# Redesigning a minibinder for XisI

The target is the XisI protein from Cyanophyceae.

Target sequence: MDRLEQYRTEICTVFNQYLKDLPSKEQNETIAICDEKTDNYLLMNVGWNGYQRQHGIFFHLRIIEEKIHIEWNGTEEIVENLIEQGIPESAFIPAFRHPDFRAELAIV

Starting minibinder: SLLQELQLKSITNMITKEIAAFKNKKLDKKILKVIVQDLKYRKQQLKQLVGLSDKQIKKIILNVFKYVGFPEKDAKKIIKKVFQ

Here is the predicted structure of the unmutated complex.
């Protein structure tokens, strides 16, 4: 399995595991969107809290030139689990930060 | 909702880790820009995902600075830029 296909497989595996570990709720869903055609991988919530609308993407990865760009990181678990599964920390780009400032912090 | 509570906890933990990472660093112009940018990002997450107001988010971030023991003078400077 080449590196790109490894990343695709592991991202979707970790997403599916994350969904399995979430508590169930009647009014809210967490949706995983794995689009290998564009290499966009999203977790979003859709639902209601009482009469308040709950709708948003809380995690977003892109694979660009064999690097995993973290476009939106609203949960601790996904990147930590991907690294634990063997993806080197150097494969991740903290794309939510301006390029000039990416070297200052660990990935969070 | 339970999902919102989990997201609030997760984002607050990430804010805590980010603030703690800067606690012992010299707060020069570059480092200040990084932590302000990171906290503005977390502010947007809390608004979008949890639905908090600026007042509520400011209180959370202030409490994290206190919890971590971040220098008060620097914390005030950072808060001012995040919420200006």

All structures and binding changes here are computed from modelled interfaces, not measured.

## Helix 1 and the target's β-strands

With Q4H + Q48Y, the binder likely ranks below the starting design. Q4, early in helix 1, hydrogen-bonds to the target's N49, while Q48 in helix 2 only brushes the target's G56, I57 and W72. Rings may fit these sites less easily than flexible amides, but the variant has no reliable pose to implicate either one.

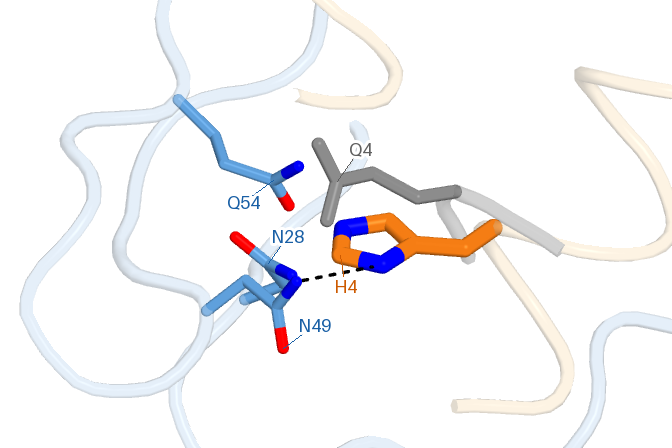
Q4H beside the target's N28, N49 and Q54, with the old side chain gray, the new one orange and target residues blue. These views use one predicted model apiece and draw its polar contacts as dashes; the text counts only contacts that most of the models share.

The Q37K + Q48K variant looks like a worse binder than the start in the prediction. Q37, in helix 2, sits loosely against the target's R97, H98 and F101. A lysine there could be repelled by R97, though the model cannot place this variant confidently, and K48 may contribute too.

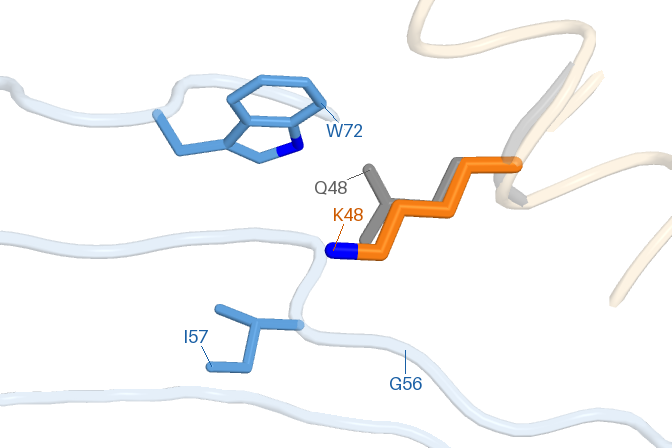
Q48K near the target's G56, I57 and W72, with the variant laid onto the earlier design's pose.

Taken on its own, M14Q appears to disfavor predicted binding. M14, midway along helix 1, rests on the target's G74–E76 stretch. Glutamine has similar reach but a polar tip, so the site may need nonpolar packing. No dependable pose emerges to check this.

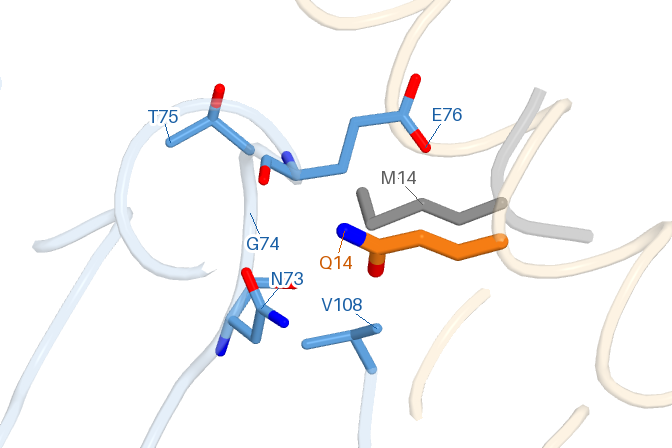
M14Q with the target's N73–E76 and V108.

## Helix 2 and the loop around R97

With Q37H, the binder is predicted to rank far above the starting design. Where glutamine made only glancing contact, histidine hydrogen-bonds to the backbone of the target's H98 and packs against F101. A ring that is both flat and polar plausibly suits this pairing of backbone and aromatic surface. Other contacts shift too, including a new salt bridge from the binder's E18 to the target's R97. This design becomes the current lead.

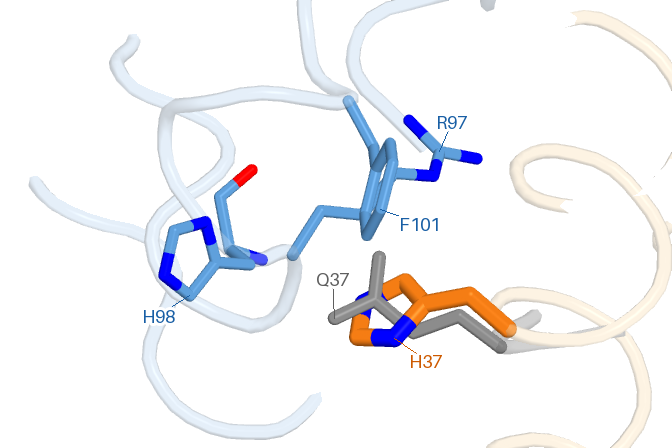
Q37H with the target's R97, H98 and F101.

The S1L + R42L variant is modelled as a much worse binder than the current lead. S1, at the binder's tip, hardly meets the target. R42, in helix 2, hydrogen-bonds to the target's N73, despite lying near the like-charged R97. Leucine cannot make that bond, a possible cause, but there are two substitutions and no trustworthy pose.

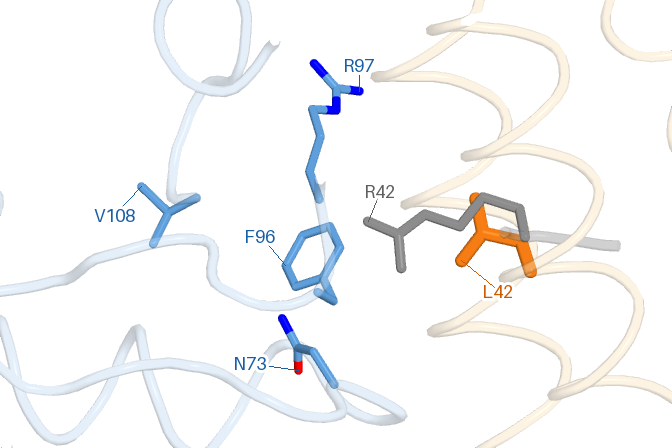
R42L with the target's N73, F96, R97 and V108.

## The N-terminal end and its neighbors

By itself, Q7R appears to strongly disfavor binding in the model. Q7 in helix 1 only skims the target's F58 and G74, whereas arginine packs on F58 and hydrogen-bonds to the target's Y18. Farther along the helix, however, the binder's E18 and F22 lose contacts with the target's R97, E104 and L105. The long side chain may gain its local grip by shifting the helix.

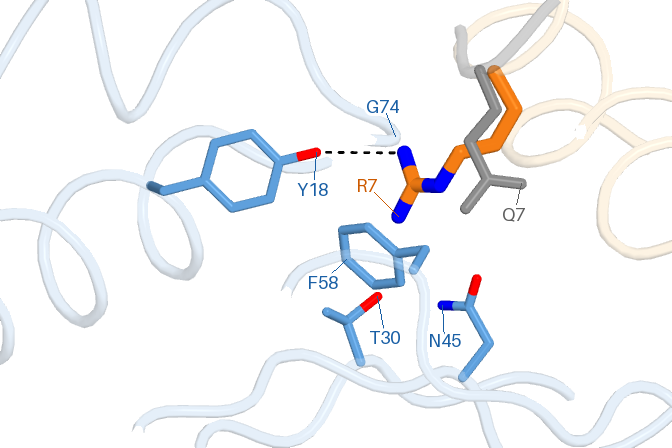
Q7R with the target's Y18, T30, N45, F58 and G74.

With Q4K, the binder's predicted rank falls below the current lead's. Q4 hydrogen-bonds to the target's N49 and Q54, while lysine merely leans on Q54. An amide can both donate and accept hydrogen bonds, which probably makes it a better partner for other amides.

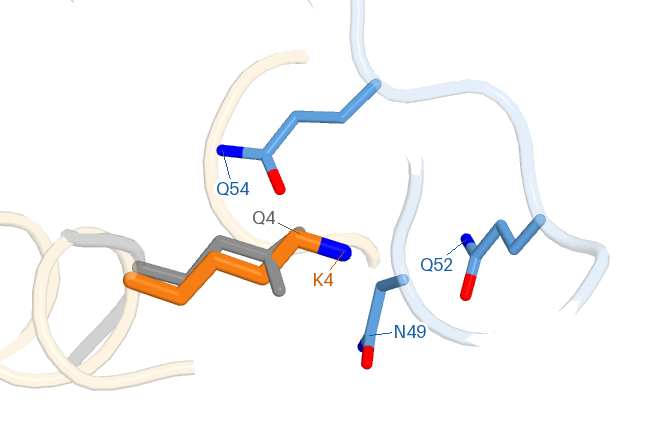
Q4K with the target's N49, Q52 and Q54.

The I11T + L49F variant looks like a weaker binder than the current lead in the model. Position 11 in helix 1 grazes the target's G74 with either side chain. In helix 2, L49 packs on the target's F58, and phenylalanine extends that to G56, I57 and W72. These contacts do not explain the decline.

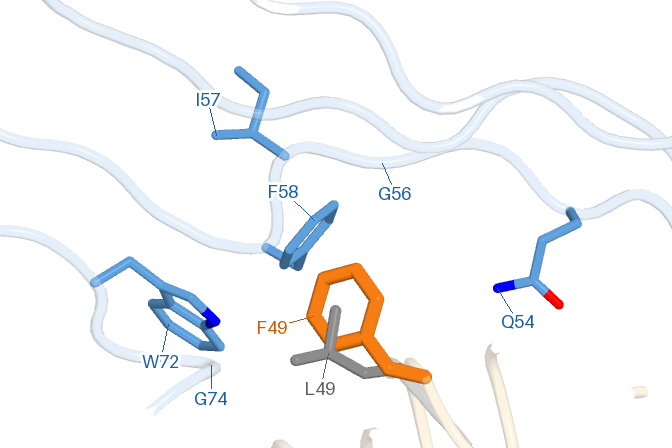
L49F with the target's Q54, G56, I57, F58, W72 and G74.

Taken together, L6R + Q7R appears to favor predicted binding. L6 only brushes the target's L22 and P23, but R6 forms a salt bridge with its E77. R7 again packs on F58, now hydrogen-bonding to the target's N45 instead of Y18. Since Q7R alone fared poorly, R6 makes the difference in this pairing, perhaps by anchoring the helix so that R7 sits differently. Both substitutions enter the current lead.

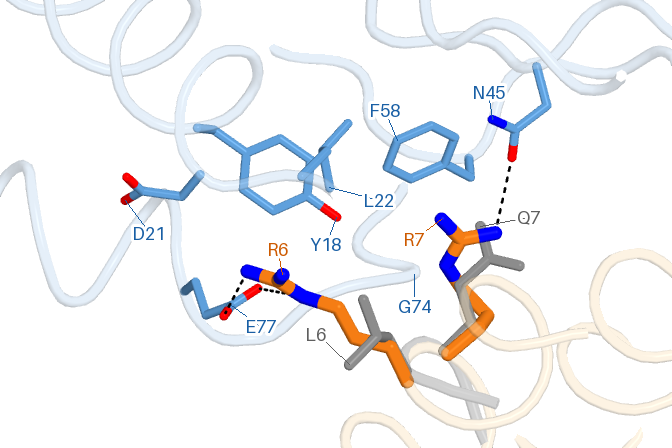
L6R + Q7R with the target's Y18, D21, L22, N45, F58, G74 and E77.

## Around R97 and the target's C-terminal tail

With E18L + K25Y, the binder likely ranks far below the current lead. E18 in helix 1 has a salt bridge to the target's R97 and packs on L105, and leucine keeps neither. In the binder's loop, tyrosine trades K25's salt bridge to the target's E104 for a backbone hydrogen bond and packing on L105. The binder's F22, K30 and V34 also lose contacts with E104, so a broad loosening of this patch may be responsible.

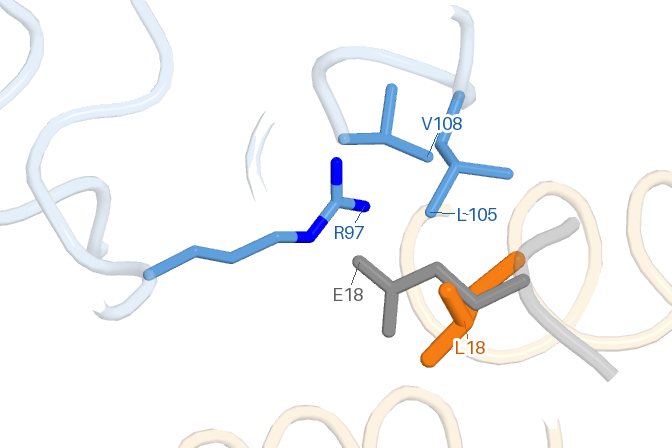
E18L with the target's R97, L105 and V108.

The M14F + E18R variant is predicted to be a worse binder than the current lead. F14 keeps methionine's contacts and adds the target's V108. R18 hydrogen-bonds to the V108 backbone but puts a positive charge beside R97, where glutamate offered attraction. The binder's R6 also loses its salt bridge. Repulsion is plausible, though the bulkier F14 could share the blame.

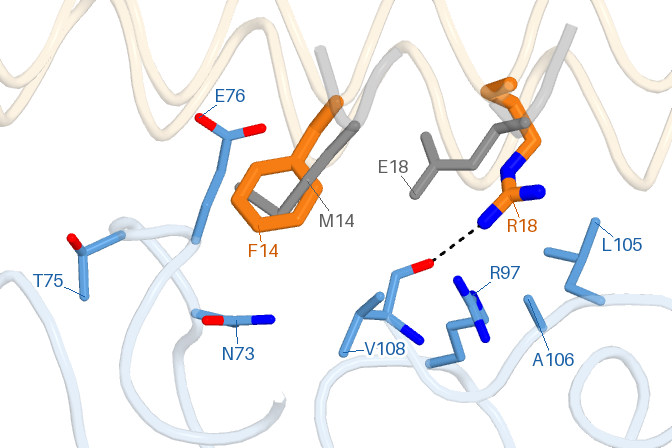
M14F + E18R with the target's N73, T75, E76, R97, L105, A106 and V108.

As a pair, E18S + D38N appears to favor binding in the prediction. Both of the binder's salt bridges to the target's R97 disappear. The small S18 only grazes L105, while N38 in helix 2 hydrogen-bonds to R97 and retains aspartate's packing on L105. The binder's R42 gains a bond to the target's N73 backbone and no longer crowds R97. The neutral pair may let this region settle better, though neither substitution is tested alone. Both are carried into the current lead.

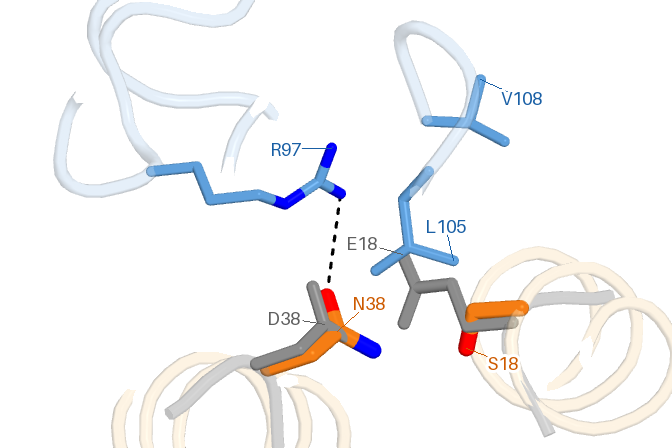
E18S + D38N with the target's R97, L105 and V108.

## The middle of helix 2 and the target's N73

With Y41H, the binder's computed rank drops far below the current lead's. Y41 packs on the target's W72, N73 and F96 and hydrogen-bonds to N73, including its backbone. Histidine still meets W72 and F96 but loses N73, probably because it lacks tyrosine's reach.

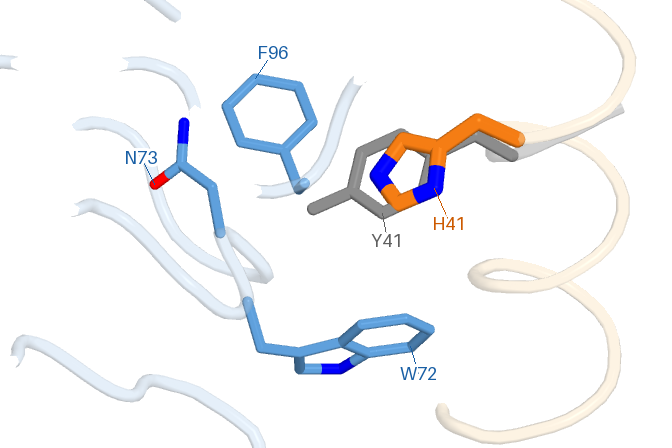
Y41H with the target's W72, N73 and F96.

The N38T variant looks like a much poorer binder than the current lead in the model. Threonine still hydrogen-bonds to the target's R97 but gives up packing on L105, and the binder's F22 loses contact with E104. The hydrogen bond alone seems insufficient, and a β-branched side chain may also sit less comfortably in the helix.

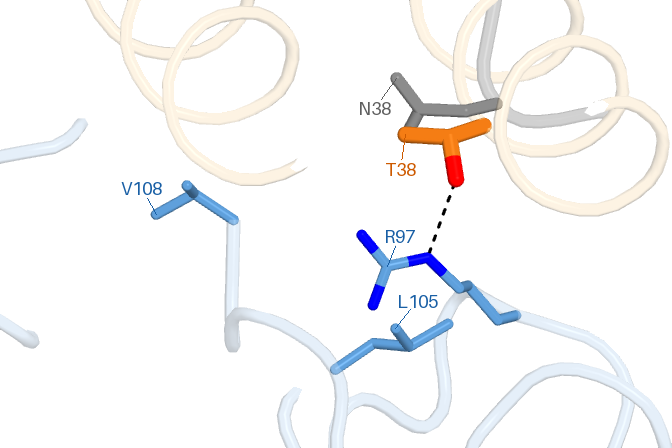
N38T with the target's R97, L105 and V108.

In combination, L3M + R42I appears to strongly disfavor predicted binding. L3 in helix 1 packs on the target's E26 and N28, and R42 hydrogen-bonds to N73. The variant yields no convincing pose. As with S1L + R42L, a nonpolar residue replaces the arginine, which suggests its bonds matter without ruling out an effect of M3.

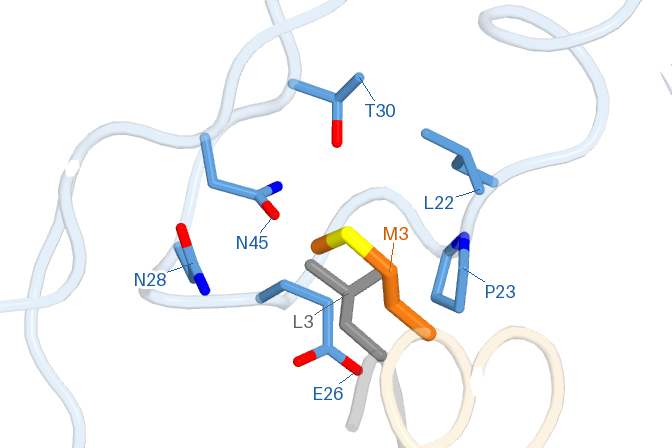
L3M with the target's L22, P23, E26, N28, T30 and N45.

With Y41K, the binder is expected to rank far below the current lead. The model cannot settle on a pose. Lysine removes the ring that lay against the target's W72 and F96 and adds a positive charge near R97. Together with Y41H, this suggests a need for tyrosine's combination of ring and far-reaching hydroxyl.

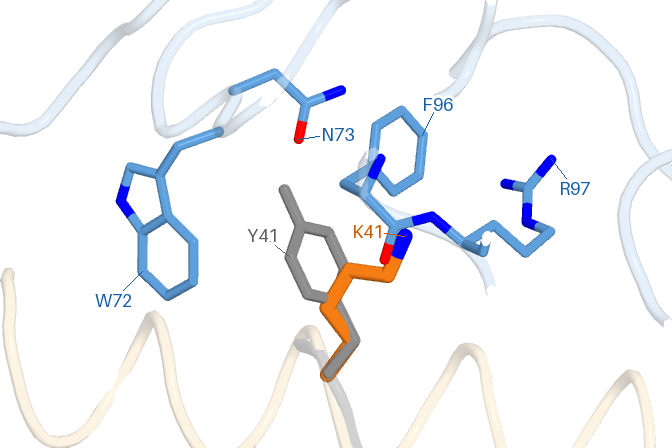
Y41K near the target's W72, N73, F96 and R97, with the variant laid onto the earlier design's pose.

## What XisI wants from a binder

The best design carries L6R + Q7R + E18S + Q37H + D38N. It is predicted to bind far better than the start, with a confidently modelled interface.

Final sequence: SLLQERRLKSITNMITKSIAAFKNKKLDKKILKVIVHNLKYRKQQLKQLVGLSDKQIKKIILNVFKYVGFPEKDAKKIIKKVFQ

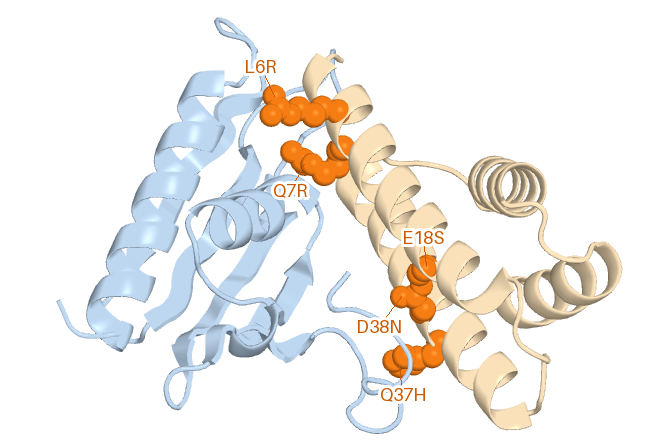
The final complex, with the target pale blue, the binder pale orange and side chains that differ from the start as orange spheres.

On helix 2, the predictions favor histidine at 37 against the target's H98 and F101, and tyrosine at 41 against W72, N73 and F96. Arginine at 42 also appears important for bonding to N73, although it is never changed alone. Beside the target's R97 and L105, they favor asparagine at 38 paired with serine at 18, even at the cost of salt bridges.

On helix 1, they favor glutamine at 4 for the target's N49 and methionine at 14 against N73–E76. Arginine at 7 is favored only alongside arginine at 6, which reaches the target's E77.

The predictions argue against histidine or lysine at 41, threonine at 38, glutamine at 14 and lysine at 4. Less directly, they discourage nonpolar residues at 42 and new positive charges near the target's R97. Extra local contacts are no guarantee of a better prediction, especially when contacts elsewhere are lost.